# Fitting an antibody to a helical face of TusC

This site on TusC, from Yersinia pestis, poses a mixed chemical problem. Its helices expose leucine, valine, alanine and tyrosine, while the surrounding loops carry acidic groups and a few basic ones. An antibody has to cover the nonpolar surface while accommodating the charges around it.

Target sequence: MARKRIAFIFTQGPHGSSAGREGLDALLATSALSEDIGVFFISDGVLQLLPQQQPEKILARNYIATFGVLPLYDVENCYLCERSLQQRGLSKMADWILDVTVLSPADLRRELGTYDVVLTF

Starting antibody Fv: VH: QITLKESGPTLVKPTQTLTLTCTFSGFSLNTPGIRVSWIRQPPGKALEWLASINSSDRKKNNPSLKSRLTVTKDTSKNQVVLTMTNMDPVDTATYYCARLAVSEDFLGAFDIWGQGTLVTVSS VL: DIQMTQSPSSLSTSVGDRVTITCRASQDIYAFLAWYQQKPGKAPKLLIYAADNLHSGVASRFSGSGSGTDFTFTISSLQPEDVATYFCQQSKKYPLTFGQGTKLEIK

Computed backbone of the complex, before any changes:
């Protein structure tokens, strides 16, 4: 009966790893269970939300489209690490496929501390 | 066979509350990405999405009508109920119940529609 | 809110002709677009989902293309039973929004 708050952390980019795919599959399955979900993009994980990356065009397109469905699944708590963006030369005002909240590492840690279960991918 | 059917009054007076029931069969709300939705169409005008609800009571209402709309479900009866307060003649429309299918493939589309019910708001 | 604008609002053409209808989104919706057919007095019927995928049971003369903000719906060879109003709909963000429709008639 009590809702659990479940955090999904994405740390790897969309290319050369299946971790993003696996994490997204688990996230979408969990969304059916009346759980409150937070999604965190840290390190290379911030690359998961960039539209129109070209090096693996077919895979990147499908992958980006899949993250784009999160609002329709009522997954609205999505966060990007500000330092991870800075380290990769990315603007926090980039056109992300999702509406995201950009947080400092300290604020990310604080937000993450409000979750009961944390899964990293 | 998947079906949805709208039921409720066809004539409502201004300021009254409209209650419409969608009875569906042939699918379960428990599937991730499946939602039952209400959509209306004033005569000769565009479709307007009103509200959606899933198995977990997660609800979305059109913000232009947010304070007027309530959507609820009765899973044991396969029913979704729309309540809309303070009806006005501009709310005259055909009201549809439809299934919103959200998936990696569909990306959000209304794949099955009820026949619709015309609701007239008049003194 | 994402506004969807269709063009033309109506058109009249002959059986066998190619029909093209366009839909423009007020912001990037990627491929989050569906097309519907609505005959008078009937509910809409889904034709195309995810911009360019034909829904099950829909005739192959119907197709869709585009991404981003500009989308096209095509009937390759118009048939008498295709007289209807056609709508696009975006699913990128709530509120879900529809185009104003294109009424298709036969001369």
């Amino acid at each position: 009966m009590a809702r659990k708050r479940i955090a999904f952390i994405f740390t790897q980019g969309p290319h050369g790893s299946s971790a993003g795919r696996e994490g997204l599959d688990a996230l979408l399955a969990t969304s059916a269970l009346s759980e409150d979900i937070g999604v965190f993009f840290i390190s290379d994980g911030v690359l998961q939300l960039l539209p129109q990356q070209q090096p693996e065009k077919i895979l990147a397109r499908n992958y980006i489209a899949t993250f784009g469905v999160l609002p329709l699944y009522d997954v609205e708590n999505c966060y990007l690490c500000e330092r991870s963006l800075q380290q990769r030369g990315l603007s926090k005002m980039a056109d992300w496929i999702l509406d995201v909240t950009v947080l400092s590492p300290a604020d990310l840690r604080r937000e993450l501390g409000t979750y009961d279960v944390v899964l990293t991918f | 066979q998947i079906t949805l059917k709208e039921s409720g009054p066809t004539l409502v007076k201004p300021t009254q509350t409209l209650t419409l029931t969608c009875t569906f069969s042939g699918f379960s709300l428990n599937t991730p990405g499946i939602r039952v939705s209400w959509i209306r169409q004033p005569p000769g005008k565009a479709l307007e999405w009103l509200a959606s609800i899933n198995s977990s009571d997660r609800k979305k209402n059109n913000p232009s009508l947010k304070s007027r709309l309530t959507v609820t479900k009765d899973t044991s009866k396969n029913q979704v109920v729309l309540t809309m307060t303070n009806m006005d003649p501009v709310d005259t429309a055909t009201y549809y119940c439809a299934r919103l299918a959200v998936s990696e493939d569909f990306l959000g589309a209304f794949d099955i529609w009820g026949q619709g019910t015309l609701v007239t708001v008049s003194s | 809110d994402i506004q969807m604008t269709q063009s033309p609002s109506s058109l009249s053409t002959s059986v066998g002709d190619r029909v093209t209808i366009t839909c423009r989104a007020s912001q990037d919706i990627y491929a989050f677009l569906a097309w519907y057919q609505q005959k008078p007095g009937k509910a809409p019927k889904l034709l195309i989902y995810a911009a360019d995928n034909l829904h099950s049971g829909v005739a192959s003369r119907f197709s869709g293309s585009g991404s981003g903000t500009d989308f096209t719906f095509t009937i390759s060879s118009l048939q008498p039973e295709d007289v209807a109003t056609y709508f696009c709909q975006q699913s990128k963000k709530y509120p879900l929004t529809f185009g104003q429709g294109t009424k298709l008639e036969i001369k």

All structures here are computed, and every change in binding is a model's estimate rather than a measurement. Numbering is sequential along each chain; antibody residues carry VH or VL, and residues without a prefix belong to TusC.

At the start, VH Val102 and VL Tyr94 meet Leu72, while VL Phe32 covers Gly68 and Val69. Around them, VH Arg35, VH Arg58, VH Lys60 and VL Lys93 pair with Asp74, Asp36, Glu76 and Asp99, respectively.

## 1. VH E104R/L107Y

VH E104R/L107Y leaves predicted affinity about the same. In CDR-H3, VH Glu104 pairs with Arg21 but sits near the like-charged Asp25. Arginine instead pairs with Asp25 and lies against Arg21, Leu24 and Leu28, so this patch seems to offer a partner for either charge. VH Tyr107 meets Ala65, as the leucine does. The starting design remains the current lead.

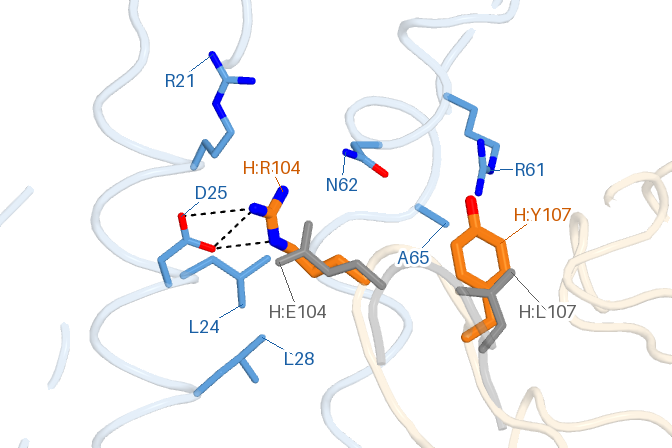
VH E104R/L107Y near Arg21, Asp25 and Ala65, with old side chains gray, new ones orange and target residues blue. Here and below, any dashes link polar atoms that lie close in one sampled model; the discussion ignores those that don't recur across predictions.

## 2. VH P32L/K60R

VH P32L/K60R gives a slight predicted gain. In CDR-H1, leucine trades the proline's contact with Ala32 for Leu28 and Tyr73. In CDR-H2, arginine keeps the lysine's salt bridge to Glu76 and adds Asp74. Either the nonpolar reach or the broader charge pairing could help, and both changes carry forward.

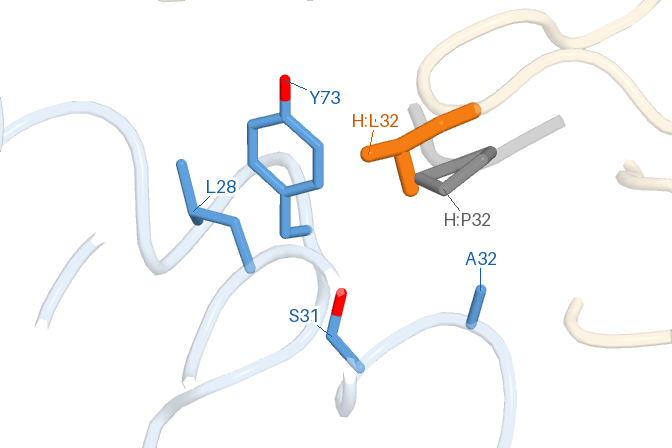
VH P32L beside Leu28, Ala32 and Tyr73.

## 3. VL Y30L

VL Y30L is predicted to weaken binding slightly. This CDR-L1 tyrosine rests on Pro51 and Ile97 and hydrogen-bonds to Asp95 and the Trp96 backbone. Leucine only grazes Arg61 and Ala65 in a shifted pose, apparently a poor substitute for a ring that combines packing with a polar tip. Tyrosine stays.

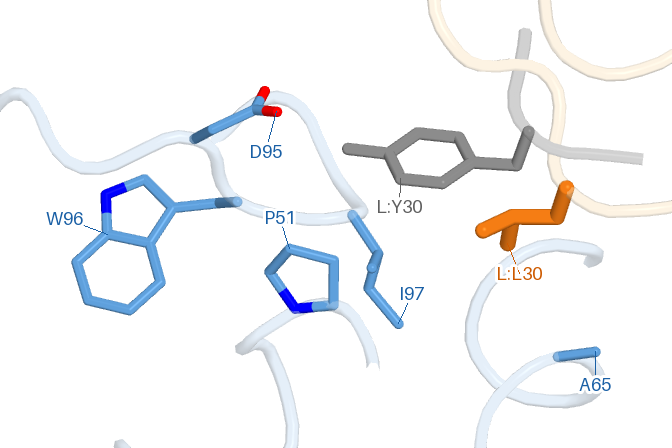
VL Y30L with Pro51, Asp95, Trp96 and Ile97.

## 4. VL A31I

With VL A31I, predicted affinity increases. The CDR-L1 alanine has no consistent contact, and isoleucine merely brushes Arg61 and Ala65, so the benefit may be indirect. Elsewhere, VH Leu107 gains packing against Ala65 and Val69, and VL Asp52 pairs with Arg61, although VL Tyr30 loses its hydrogen bonds. This becomes the current lead.

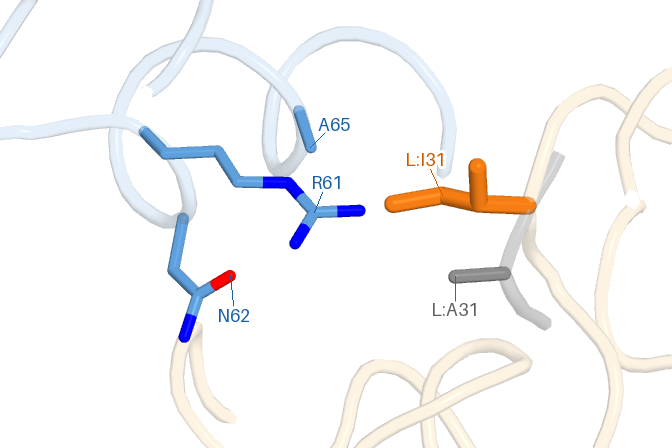
VL A31I near Arg61, Asn62 and Ala65.

## 5. VL F32I/K92L

VL F32I/K92L brings a large predicted loss. In the current lead, VL Phe32 covers Ala65, Gly68 and Val69, and VL Lys92 in CDR-L3 pairs with Asp99. Removing the ring or the charge could be responsible, but the variant cannot be placed reliably, so its contacts are unknown. Neither change is kept.

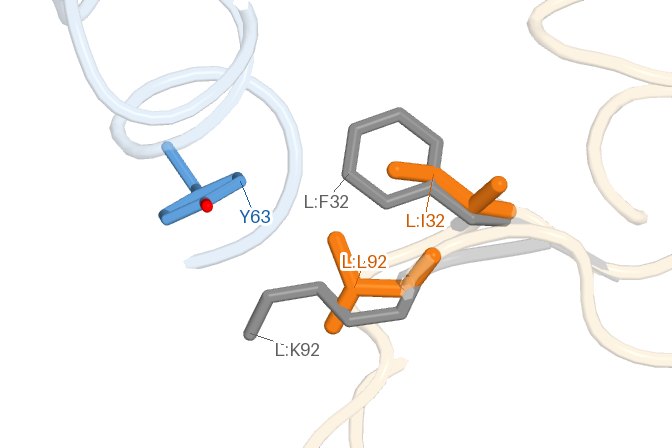
VL F32I/K92L near Tyr63, with the old binder superimposed on the new pose.

## 6. VH R35N/S56N/A101L/D105E

VH R35N/S56N/A101L/D105E is predicted to be tolerated, without improving on the current lead. VH Asn35 gives up the arginine's bonds to Asp74 and the Leu72 backbone. In possible compensation, VH Asn56 replaces the serine's bond to the Ala32 backbone with hydrogen bonds to Ser31 and Ser34, plus local packing. In CDR-H3, VH position 101 still lacks a stable contact, and VH position 105 still only skims Asn62.

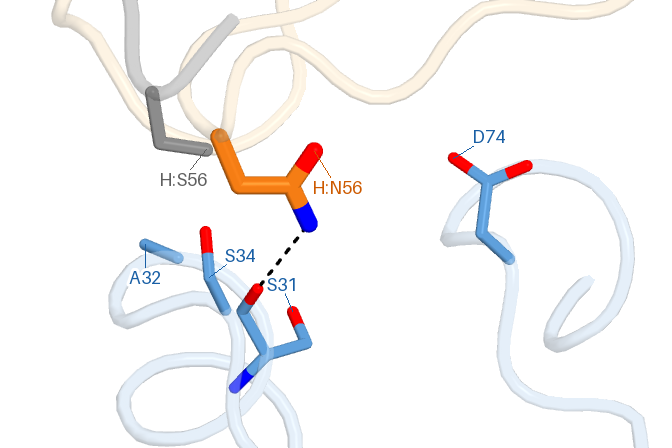
VH S56N among Ser31, Ala32, Ser34 and Asp74.

## 7. VH R60D/L107Q and VL F32W/K93M

VH R60D/L107Q with VL F32W/K93M is predicted to be severely damaging. The changes put an acid where arginine pairs with Asp74 and Glu76, and remove a lysine partner of Asp99. They also bring a polar amide and a bulkier ring to positions covering Ala65 and Val69. Any of these could hurt, and no dependable pose emerges to tell them apart. All are dropped.

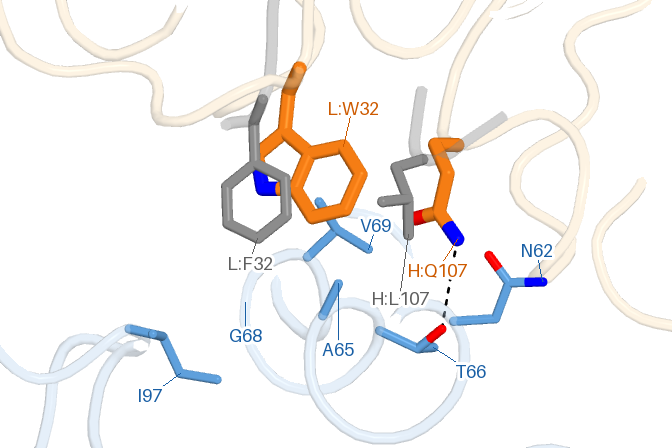
VL F32W and VH L107Q with Ala65, Thr66, Gly68 and Val69.

## 8. VH L32I

Predicted affinity holds steady with VH L32I. Isoleucine keeps the leucine's contact with Leu28 and adds Ala29, while elsewhere the salt bridges from VH Arg58 to Asp74 and VL Asp52 to Arg61 disappear. This nonpolar patch seems to accept either branching pattern. The current lead keeps leucine.

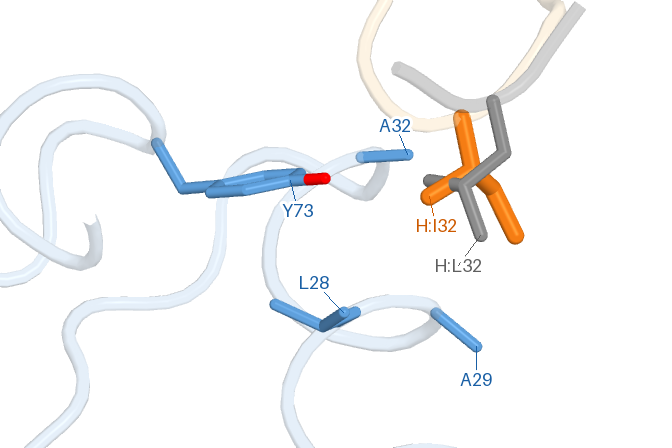
VH L32I beside Leu28 and Ala29.

## 9. VH N54R

Predicted affinity decreases with VH N54R. The CDR-H2 asparagine has no lasting contact, whereas arginine pairs with Asp74 and hydrogen-bonds to Ser31 and the Tyr73 backbone. Meanwhile, VH Arg35 loses Asp74, VH Arg58 loses Ser31 and VH Leu107 leaves Val69. The newcomer may largely be taking over its neighbours' partners, though the contacts do not fully explain the loss. The design is set aside.

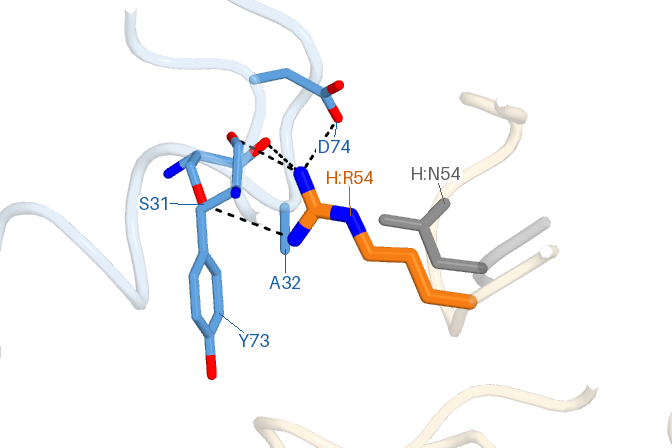
VH N54R with Ser31, Tyr73 and Asp74.

## 10. VH V102T and VL Y30S

Combining VH V102T and VL Y30S is predicted to weaken binding. In CDR-H3, threonine retains the valine's contacts with Leu72 and Tyr73 but loses Val69. VL Ser30 gives up the tyrosine's packing against Pro51 and Ile97 and scarcely reaches Ile64. Both changes reduce nonpolar coverage, a plausible cause, and neither is retained.

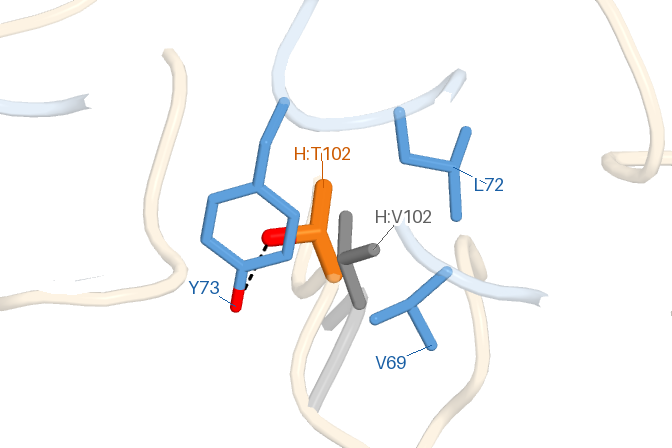
VH V102T next to Val69, Leu72 and Tyr73.

## 11. VH R35G/E104R

With VH R35G/E104R, predicted affinity decreases sharply. Glycine removes the bonds from VH Arg35 to Asp74 and the Leu72 backbone, while VH Arg104 again swaps a salt bridge with Arg21 for one with Asp25. Design 1 accommodates that swap, so suspicion falls on glycine. Yet design 6 loses the same VH Arg35 bonds at no net cost, so added flexibility or the combination may matter. The current lead stands.

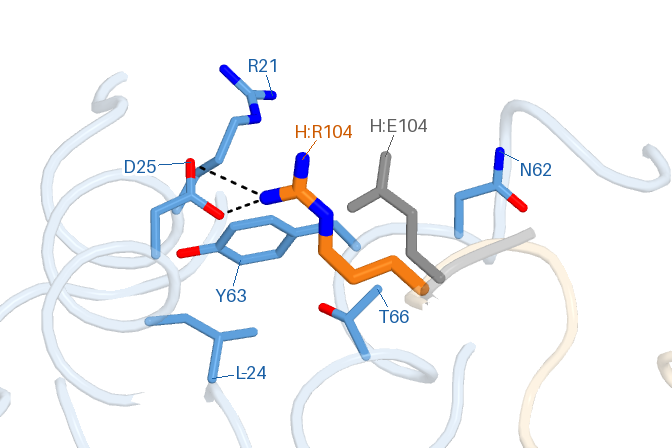
VH E104R with Arg21, Asp25, Asn62 and Thr66.

## 12. VH N54R/S56N/A101L and VL F32Y

VH N54R/S56N/A101L with VL F32Y is predicted to strengthen binding, and all these changes enter the current lead. VL Tyr32 preserves the phenylalanine's packing and adds hydrogen bonds to the Ala65 and Gly68 backbone. VH Arg54 again engages Ser31, Tyr73 and Asp74, while VH Arg35 and VH Arg58 lose their salt bridges to that acid. VH Asn56 bonds to the backbone of Ser31 instead of Ala32, and VH Leu101 makes no persistent contact.

The tyrosine hydroxyl is an attractive explanation, but no design isolates it. VH N54R, a predicted loss on its own, shows how a change can be unfavourable alone and still belong to a favourable combination.

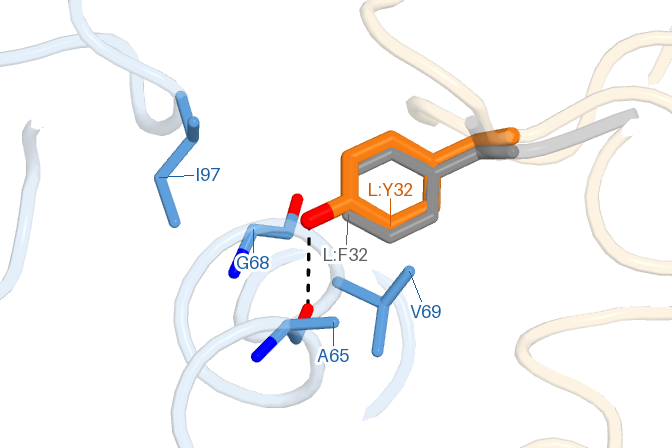
VL F32Y beside Ala65, Gly68 and Val69.

## 13. VH R54W

VH R54W produces a predicted loss. Tryptophan lies against Asp74 without the arginine's salt bridge or its hydrogen bonds to Ser31 and Tyr73, and nearby VH Asn56 loses its contacts. A bulky, neutral ring seems less suited to this polar spot, so arginine stays.

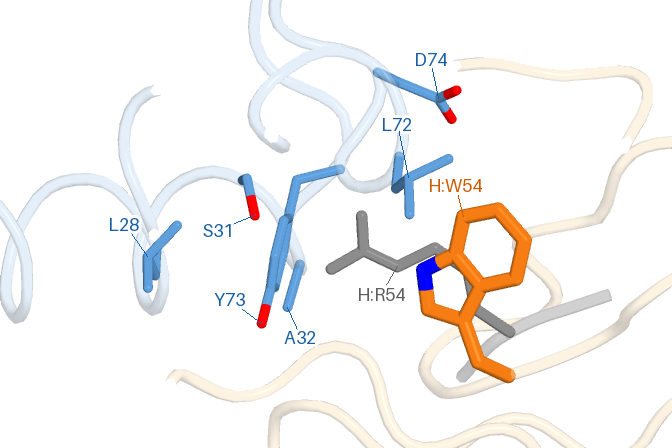
VH R54W among Ser31, Tyr73 and Asp74.

## 14. VH V102F and VL Y94M

VH V102F with VL Y94M is predicted to be slightly damaging and is not adopted. Phenylalanine keeps the valine's contacts with Leu72 and Tyr73, including the backbone hydrogen bond, and methionine meets Leu72 as the CDR-L3 tyrosine does. Such similar contacts leave the small decline unexplained.

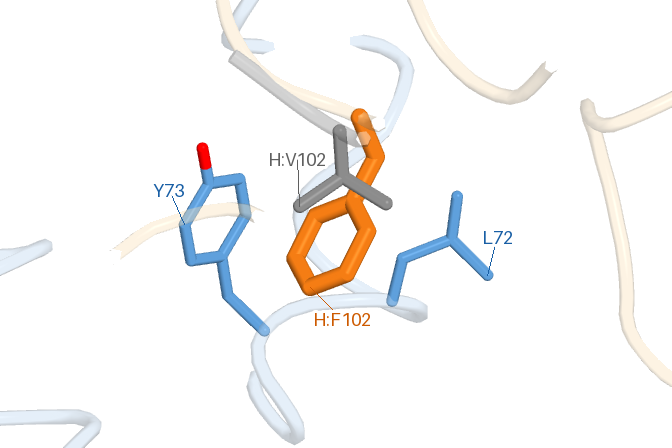
VH V102F beside Leu72 and Tyr73.

## 15. VH R58W and VL Y30L

VH R58W together with VL Y30L gives a large predicted loss. In CDR-H2, tryptophan still touches Glu35 and Asp74 but forfeits the salt bridge to Asp36. VL Leu30 keeps Ile97 while losing Pro51 and a hydrogen bond to the Gln52 backbone. VL Y30L alone costs little in design 3, which points toward the tryptophan, although the background differs. Both are discarded.

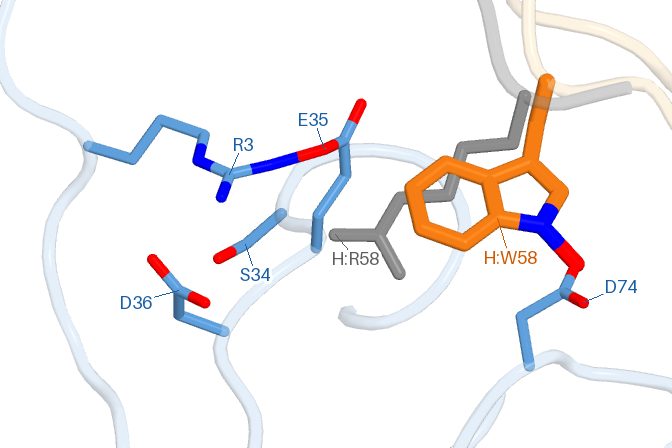
VH R58W with Arg3, Glu35, Asp36 and Asp74.

## 16. VH L32I/N56S

VH L32I/N56S is predicted to be roughly neutral. Isoleucine covers Leu28 and Ala29 just as leucine does, and serine keeps Ala32 while dropping the asparagine's bond to the Ser31 backbone. VH Arg54 picks up that backbone, perhaps making up the difference. The current lead is unchanged.

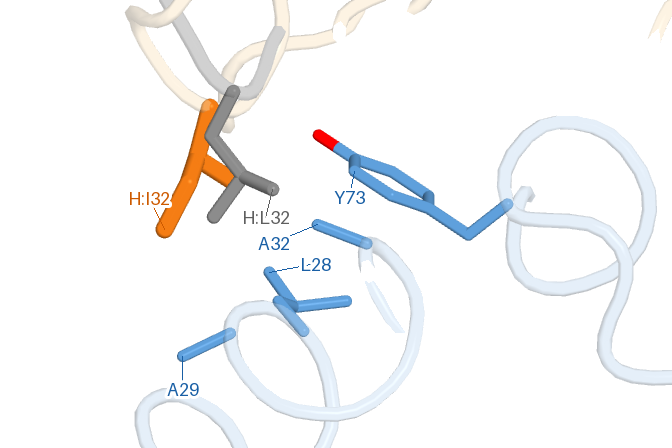
VH L32I near Leu28, Ala29 and Ala32.

## 17. VL K93D

VL K93D is predicted to weaken binding. Both side chains touch Pro71 from CDR-L3, but lysine forms a salt bridge with Asp99, whereas aspartate puts a negative charge beside it. Turning attraction into repulsion is the likely cause, and lysine is kept.

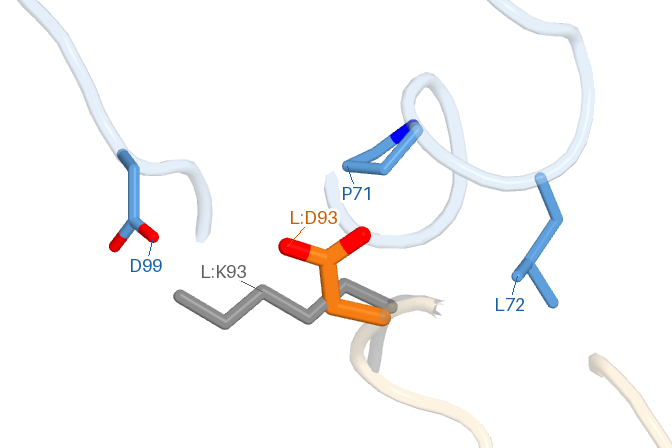
VL K93D with Pro71, Leu72 and Asp99.

## What this site asks of a binder

Design 12 is the best overall, with a confidently modelled interface and a large predicted gain over the start. It carries VH P32L/N54R/S56N/K60R/A101L and VL A31I/F32Y.

Final sequence: VH: QITLKESGPTLVKPTQTLTLTCTFSGFSLNTLGIRVSWIRQPPGKALEWLASIRSNDRKRNNPSLKSRLTVTKDTSKNQVVLTMTNMDPVDTATYYCARLLVSEDFLGAFDIWGQGTLVTVSS VL: DIQMTQSPSSLSTSVGDRVTITCRASQDIYIYLAWYQQKPGKAPKLLIYAADNLHSGVASRFSGSGSGTDFTFTISSLQPEDVATYFCQQSKKYPLTFGQGTKLEIK

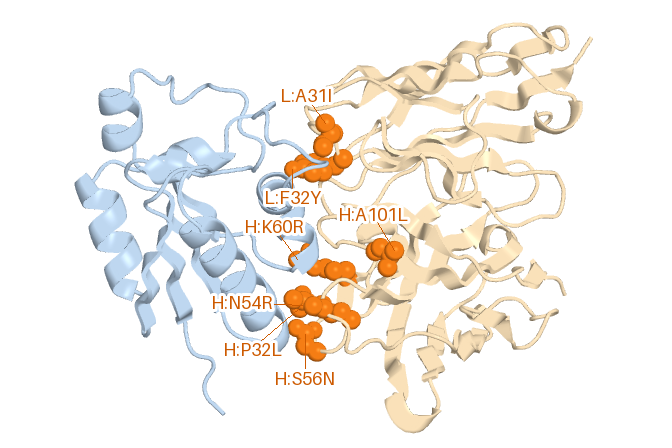
The whole final complex, with TusC pale blue, the antibody pale orange and side chains that differ from the start as orange spheres.

The predictions favor nonpolar cover on the helices: VH Val102 and VL Tyr94 at Leu72, VH Leu107 around Ala65, and leucine or isoleucine at VH position 32 against Leu28. In CDR-L1, they favor VL Ile31 between two tyrosines that combine packing with hydrogen bonds to the target backbone.

Along the acidic rim, they favor positive side chains: VH Arg58 at Asp36, VH Arg60 at Asp74 and Glu76, and VL Lys92 and VL Lys93 at Asp99. VH Arg54 is part of a predicted gain only with its companion changes, while VH position 104 appears able to take either charge.

The clearest things to avoid are an acid facing Asp99, tryptophan at VH position 54 and losing the ring of VL Tyr30. Glycine at VH position 35, tryptophan at VH position 58, and isoleucine or tryptophan at VL position 32 are also suspect, though their large predicted losses all come in combination with other changes.